# Side-chain substitutions in an antibody Fv against a UPF0033 protein

The target was a UPF0033 domain-containing protein from Ktedonobacterales.

Target sequence: MEGSNTTIRPDKILDLGTEGCSRLLENIADALVDLAPGQVLLVIANDPAAPLDIKVWSRTTGNTLLQANLIENQYLIQKKRS

Starting Fv, numbered sequentially along each chain: VH: QVQLQESGPGLVKPSETLSLTCTVSGFSISRLNLHWVRQAPGKGLEWLGVIITLGSTNYNTPFTSRLTISVDTSKNQFSLKLSSVTAADTAVYYCARSIEYYIDHWGQGTLVTVSS VL: EIVLTQSPDFQSVTPKEKVTITCRASQSIGDNLHWYQQKPDQSPKLLIKHASTLESGIPSRFSGSGSGTDFTLTINSLEAEDAATYYCQQFYGPDGTFGQGTKLEIK

Computed backbone of the complex, before any changes:
Amino acid sequence: MEGSNTTIRPDKILDLGTEGCSRLLENIADALVDLAPGQVLLVIANDPAAPLDIKVWSRTTGNTLLQANLIENQYLIQKKRS
Amino acid sequence: QVQLQESGPGLVKPSETLSLTCTVSGFSISRLNLHWVRQAPGKGLEWLGVIITLGSTNYNTPFTSRLTISVDTSKNQFSLKLSSVTAADTAVYYCARSIEYYIDHWGQGTLVTVSS
Amino acid sequence: EIVLTQSPDFQSVTPKEKVTITCRASQSIGDNLHWYQQKPDQSPKLLIKHASTLESGIPSRFSGSGSGTDFTLTINSLEAEDAATYYCQQFYGPDGTFGQGTKLEIK
Repeated sequence: MEGSNTTIRPDKILDLGTEGCSRLLENIADALVDLAPGQVLLVIANDPAAPLDIKVWSRTTGNTLLQANLIENQYLIQKKRS
Repeated sequence: QVQLQESGPGLVKPSETLSLTCTVSGFSISRLNLHWVRQAPGKGLEWLGVIITLGSTNYNTPFTSRLTISVDTSKNQFSLKLSSVTAADTAVYYCARSIEYYIDHWGQGTLVTVSS
Repeated sequence: EIVLTQSPDFQSVTPKEKVTITCRASQSIGDNLHWYQQKPDQSPKLLIKHASTLESGIPSRFSGSGSGTDFTLTINSLEAEDAATYYCQQFYGPDGTFGQGTKLEIK
């Protein structure tokens, strides 16, 4: 059985799951520095504020939230092209 | 204990700016997502917008030109400003917080009437 | 924008009856549909999150089901205190939206 993101393979994984996430968005921004435009970051974050934080942040920064899995606390973020 | 409380003027003149403050207690305002929702008399709930960590906002599309949501973390408060109001903006205004994609706590609401 | 359409708009009900309220989303939202109860002159209160998960402290006569586009709130054996307006809500889309509400009154 395939998961919802089986056709999308991340270029980088950021696992924040066991750490406090007071700097969630800063950590995501830092992780994206190494990626080329259009590359995909997988974020694992257990903070209950993360779903909306990431969704609003991606909209305001131009990075694309491709998938949000709230059961697995996983988020696929595509780095903006410009 | 989590509490949210709206405050501000109950009467606003047409064309002026509606301004409300939500004071929160029982949690750190900088760690959760905070919303404004309104309800016109006898009508349903209408989501206005959210402010997230670091101050980024997302406004309901019809309100993008008139709505400002901001936070003052030193006072554990966040605020709503809605410019150029008309009678259609008369409503009970709620502040609220969310977890994931659902609202788990609501303020008690405050009625704002837009009238000459 | 994701539109949530509730049915019925209004229902007059007798205590102890089973009540069913539906919410239809204009596009699939998975299980990201939440239900709120609002009694007259009160703030809304969360009843059910993620389509079917009962919020702590809510009586077990309330239940939710559905996924995708079609969702149902059920009250098994209605009590007089359940007279209220019920809203479905989503924030899966770009803007958060609420259904238009379903008002239940006691006969």

All structures and changes in binding described here were predicted by computation, and none was measured.

## The CDR-H1 and CDR-H2 surface

VH T57Y gave a poorer predicted binder than the starting design, which remained the incumbent. The threonine, in CDR-H2, had only grazed target V56 and T60. The tyrosine variant could not be placed reliably on the target, so its contacts offered no explanation.

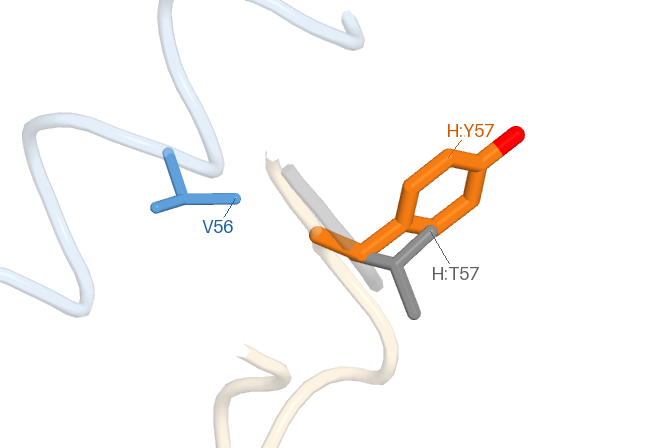
VH T57Y is overlaid on the starting pose near target V56, with the old side chain gray, the new one orange and the target blue. In every panel, a dashed line is a polar contact in that particular model; some don't hold up in repeat predictions, and the text doesn't count them.

VH N33P was computed to be strongly favorable, and this variant became the incumbent. In CDR-H1, the asparagine had packed against target L52 and hydrogen-bonded to target D53. Proline gave up that bond but lay against both target A49 and L52, while neighboring VH L32 gained packing with target P48 and A49. A compact, rigid ring probably suited this nonpolar patch better than an amide did.

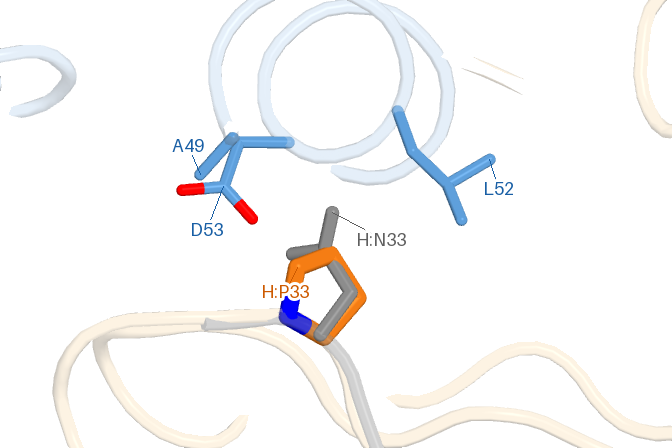
VH N33P is shown with target A49, L52 and D53.

## CDR-L3 and the VH loops along the target helix

VL Y92W left predicted binding essentially unchanged and was not kept. The CDR-L3 tyrosine had lightly touched target K55, and tryptophan brushed both target K55 and A68. Although VH L54 gained contact with target E26, the larger ring itself apparently found little surface to bury.

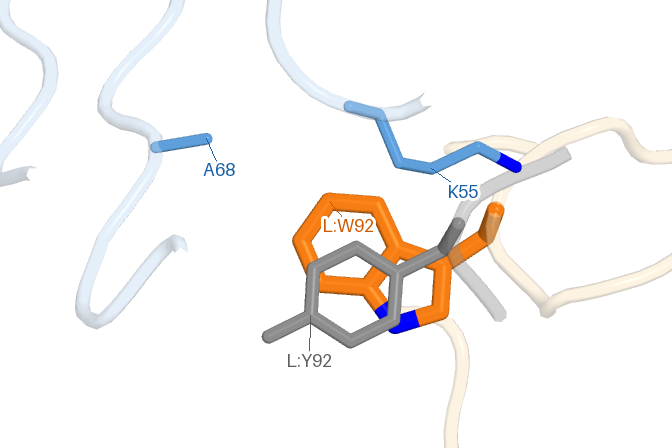
VL Y92W appears beside target K55 and A68.

VH I52W produced a much poorer predicted binder. Isoleucine had rested against D53, V56 and W57 on the target helix, whereas the variant had no dependable pose. The indole may have been too large for a space that a branched aliphatic side chain already filled.

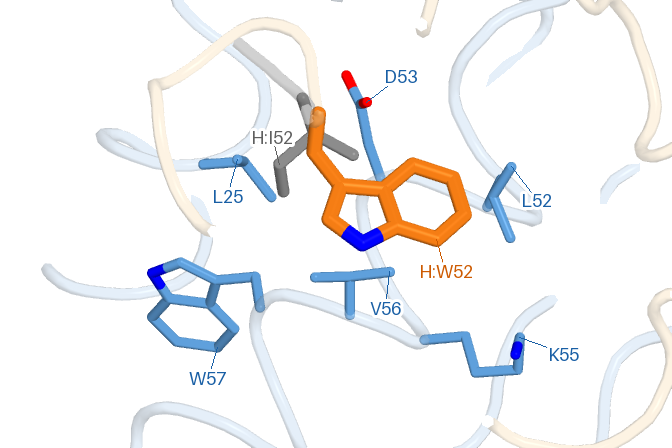
VH I52W is laid onto the incumbent's pose among target residues including D53, V56 and W57.

The substitution VH L32Y was computed to be unfavorable. Leucine's packing with target P48 and A49 gave way to glancing contacts with target C21 and A49. The flat aromatic ring seemed to fit this patch less closely.

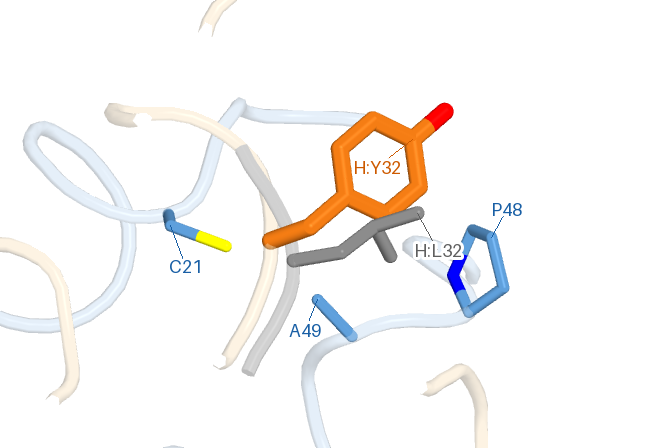
VH L32Y is drawn with target C21, P48 and A49.

With VL G93W, the Fv became a far poorer predicted binder. Glycine had hydrogen-bonded through its backbone to target K55, but tryptophan made no consistent target contact. The backbone of VL F91 also lost its bond to that lysine, while that of VL Y92 gained one. The bulky residue may have rearranged CDR-L3 without supplying any packing in return.

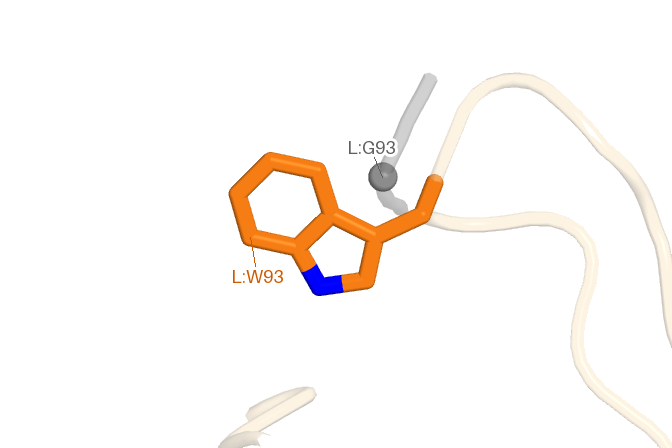
VL G93W is shown with no target residue near enough to be drawn.

In CDR-H3, VH Y101W was computed to be strongly unfavorable. Tyrosine had covered a nonpolar surface formed by target P51, L52 and L70. No trustworthy pose emerged with tryptophan, so a poor fit of the wider ring could only be conjectured.

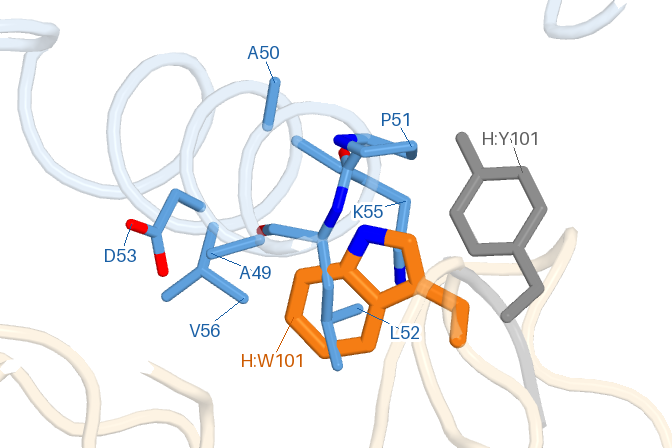
VH Y101W is superimposed on the incumbent's pose near target residues including P51, L52 and K55.

VH V50Y made a much poorer predicted binder. The CDR-H2 valine had scarcely reached target L52 and V56, whereas tyrosine packed against both and hydrogen-bonded to the backbone of target L52. VH S56 also gained packing with target V56, and VL Y92 a backbone bond to target K55.

However, VH I52 lost its packing with target W57, and VH T53 its hydrogen bond to target D53. Making room for the ring may have displaced the loop, at a cost that the new contacts did not repay.

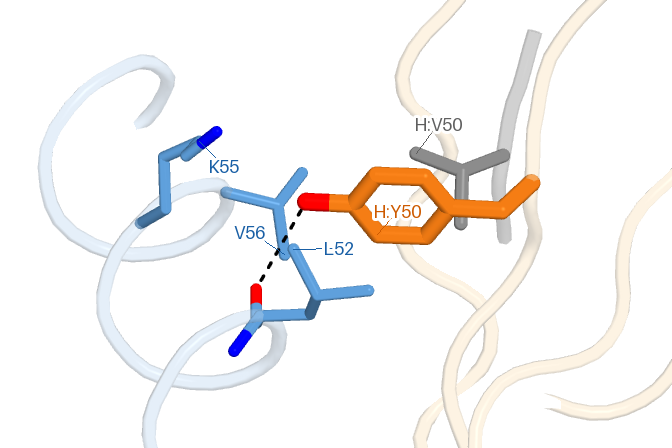
VH V50Y appears with target L52, K55 and V56.

VL G93T yielded a better predicted binder and joined VH N33P in the incumbent. Threonine lacked glycine's backbone bond to target K55 and only skimmed target K55 and R59. The backbone of VL Y92 bonded to the lysine instead, while VH L54 gained packing with target E26 and VH Y101 with target E2.

Against these gains, VH N58 lost its packing with target V56 and its bond to target R59, and VH Y101 lost its packing with target L52. This mixed exchange did not clearly explain the result. Because the VL Y92 and VH L54 gains had also accompanied VL G93W, threonine's more modest size may have mattered.

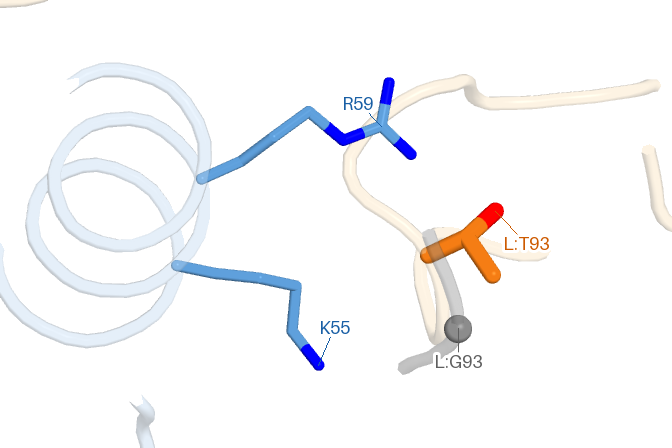
VL G93T is shown beside target K55 and R59.

## The VH loops around the nonpolar patch and its rim

VH Y101V was computed to be highly unfavorable relative to the new incumbent. Tyrosine had hydrogen-bonded to target E2 and packed against target E2, P51, K55 and L70. Valine retained only the lysine contact, and VH E100 lost its packing with target L70. Together with the tryptophan result, this suggested a need for tyrosine's particular reach and shape.

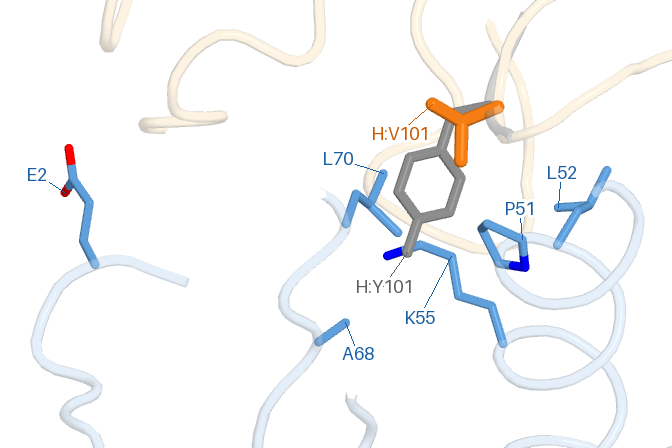
VH Y101V is drawn among target residues including E2, P51, K55 and L70.

The VH P33S variant was a far poorer predicted binder. Serine formed a hydrogen bond to target D53, as the original asparagine had, but sacrificed proline's packing with target A49 and L52. VH L32 also lost its hold on target P48. Nonpolar fit again appeared more valuable here than the polar bond.

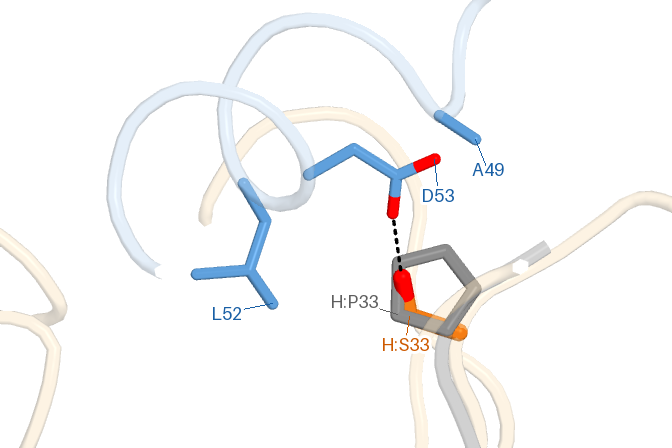
VH P33S appears with target A49, L52 and D53.

VH L32W gave a poorer predicted binder. Tryptophan preserved leucine's packing with target P48 but not with target A49. Elsewhere, VH R31 gained packing with target C21, and VH Y101 lost it with target E2. As with the earlier tyrosine, looser contact with target A49 was a plausible cost.

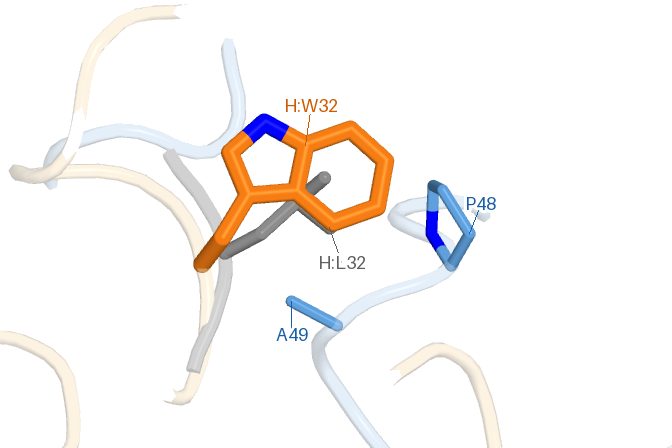
VH L32W is shown next to target P48 and A49.

VH S56I was computed to be favorable and was carried into the incumbent. Serine had made no lasting target contact, whereas isoleucine reached from CDR-H2 to pack against target T60. Nearby, VH T53 exchanged its hydrogen bond and packing with target D53 for packing with target L25, and VH I52 drew away from target W57. The added nonpolar contact probably outweighed these losses.

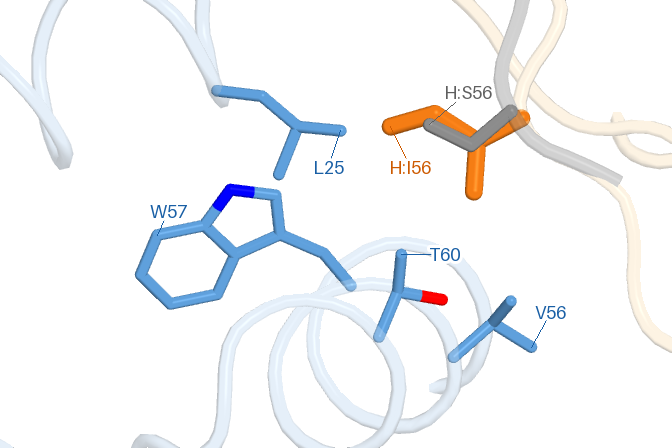
VH S56I is drawn with target L25, V56, W57 and T60.

A poorer predicted binder resulted from VH H35F. The CDR-H1 histidine had made only marginal contact with target L52, and phenylalanine packed against it, so the target contacts did not account for the decline. Histidine may have had a polar role within the Fv that phenylalanine could not fill.

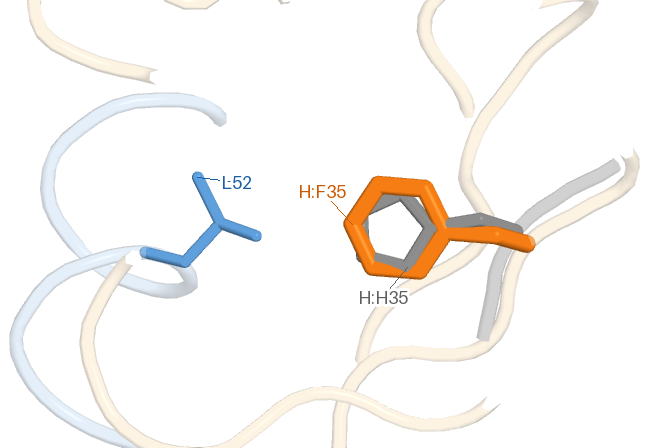
VH H35F appears beside target L52.

VH P33I was computed to be strongly unfavorable. Proline had nestled against target A49 and L52, but the isoleucine variant could not be positioned with confidence. Considered alongside asparagine and serine, this suggested that proline's compact shape or backbone constraint mattered in addition to its nonpolar character.

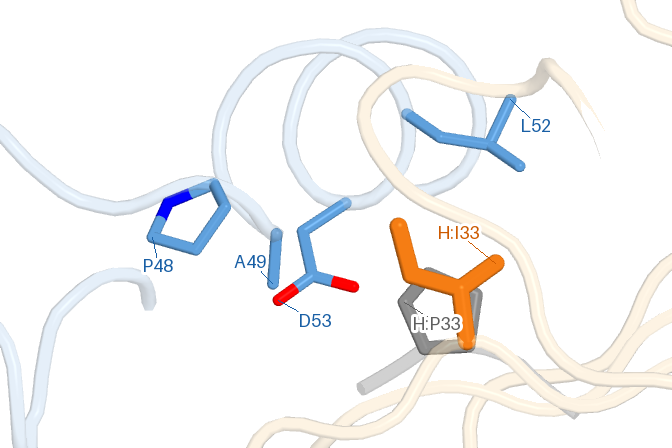
VH P33I is overlaid on the incumbent's pose with target P48, A49, L52 and D53.

VH L32Y, tested again in the current incumbent, was computed to be roughly neutral and was not retained. Leucine now packed only against target A49, which tyrosine touched lightly. VH R31 gained packing with target S22, while VH E100 lost it with target P51. The substitution may have cost less than before because leucine no longer had packing with target P48 to lose.

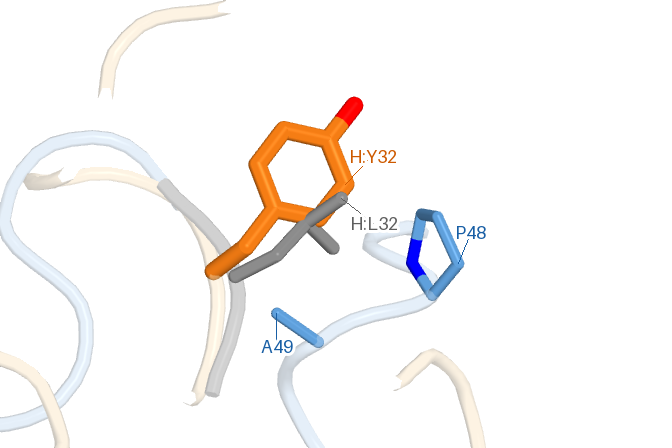
VH L32Y is shown with target P48 and A49.

## The assembled interface

The best design in the series combined VH N33P, VH S56I and VL G93T. It was a far better predicted binder than the starting Fv, and its interface was modelled with confidence.

Final Fv: VH: QVQLQESGPGLVKPSETLSLTCTVSGFSISRLPLHWVRQAPGKGLEWLGVIITLGITNYNTPFTSRLTISVDTSKNQFSLKLSSVTAADTAVYYCARSIEYYIDHWGQGTLVTVSS VL: EIVLTQSPDFQSVTPKEKVTITCRASQSIGDNLHWYQQKPDQSPKLLIKHASTLESGIPSRFSGSGSGTDFTLTINSLEAEDAATYYCQQFYTPDGTFGQGTKLEIK

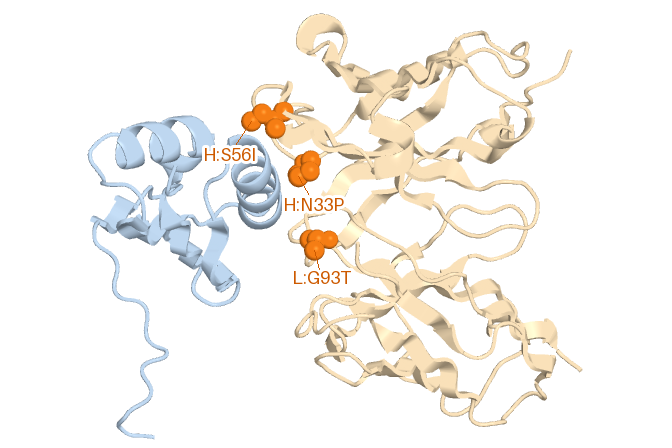
The final complex is shown with the target pale blue, the binder pale orange and the side chains from VH N33P, VH S56I and VL G93T as orange spheres.

The predictions favored closely fitted, largely nonpolar coverage of target P48, A49, P51, L52 and L70. Among the residues tested, this meant proline at VH 33, tyrosine at VH 101 and leucine at VH 32, where aromatic replacements brought no gain. VH I99, VH E100 and VL F91 completed this coverage but were not varied.

In CDR-H2, branched aliphatic side chains were preferred, with VH I52 against target D53 and V56, and VH I56 against target T60. The unvaried VH T53 and L54 extended the packing to target L25. Polar contacts ran from the VH E100 backbone to that of target P48, from the VL Y92 backbone to target K55, and from VL D95 to target R59 as a salt bridge. VL P94 packed against target K55, V56 and R59, and threonine was the favored neighbor at VL 93.

The predictions argued against added aromatic bulk at VH 50, 52, 57 and 101 or VL 93, and against phenylalanine at VH 35. They also disfavored shortening VH Y101 to valine or trading VH P33 for a hydrogen bond to target D53. Overall, they favored side chains that matched the available space over those that were merely larger or more hydrophobic.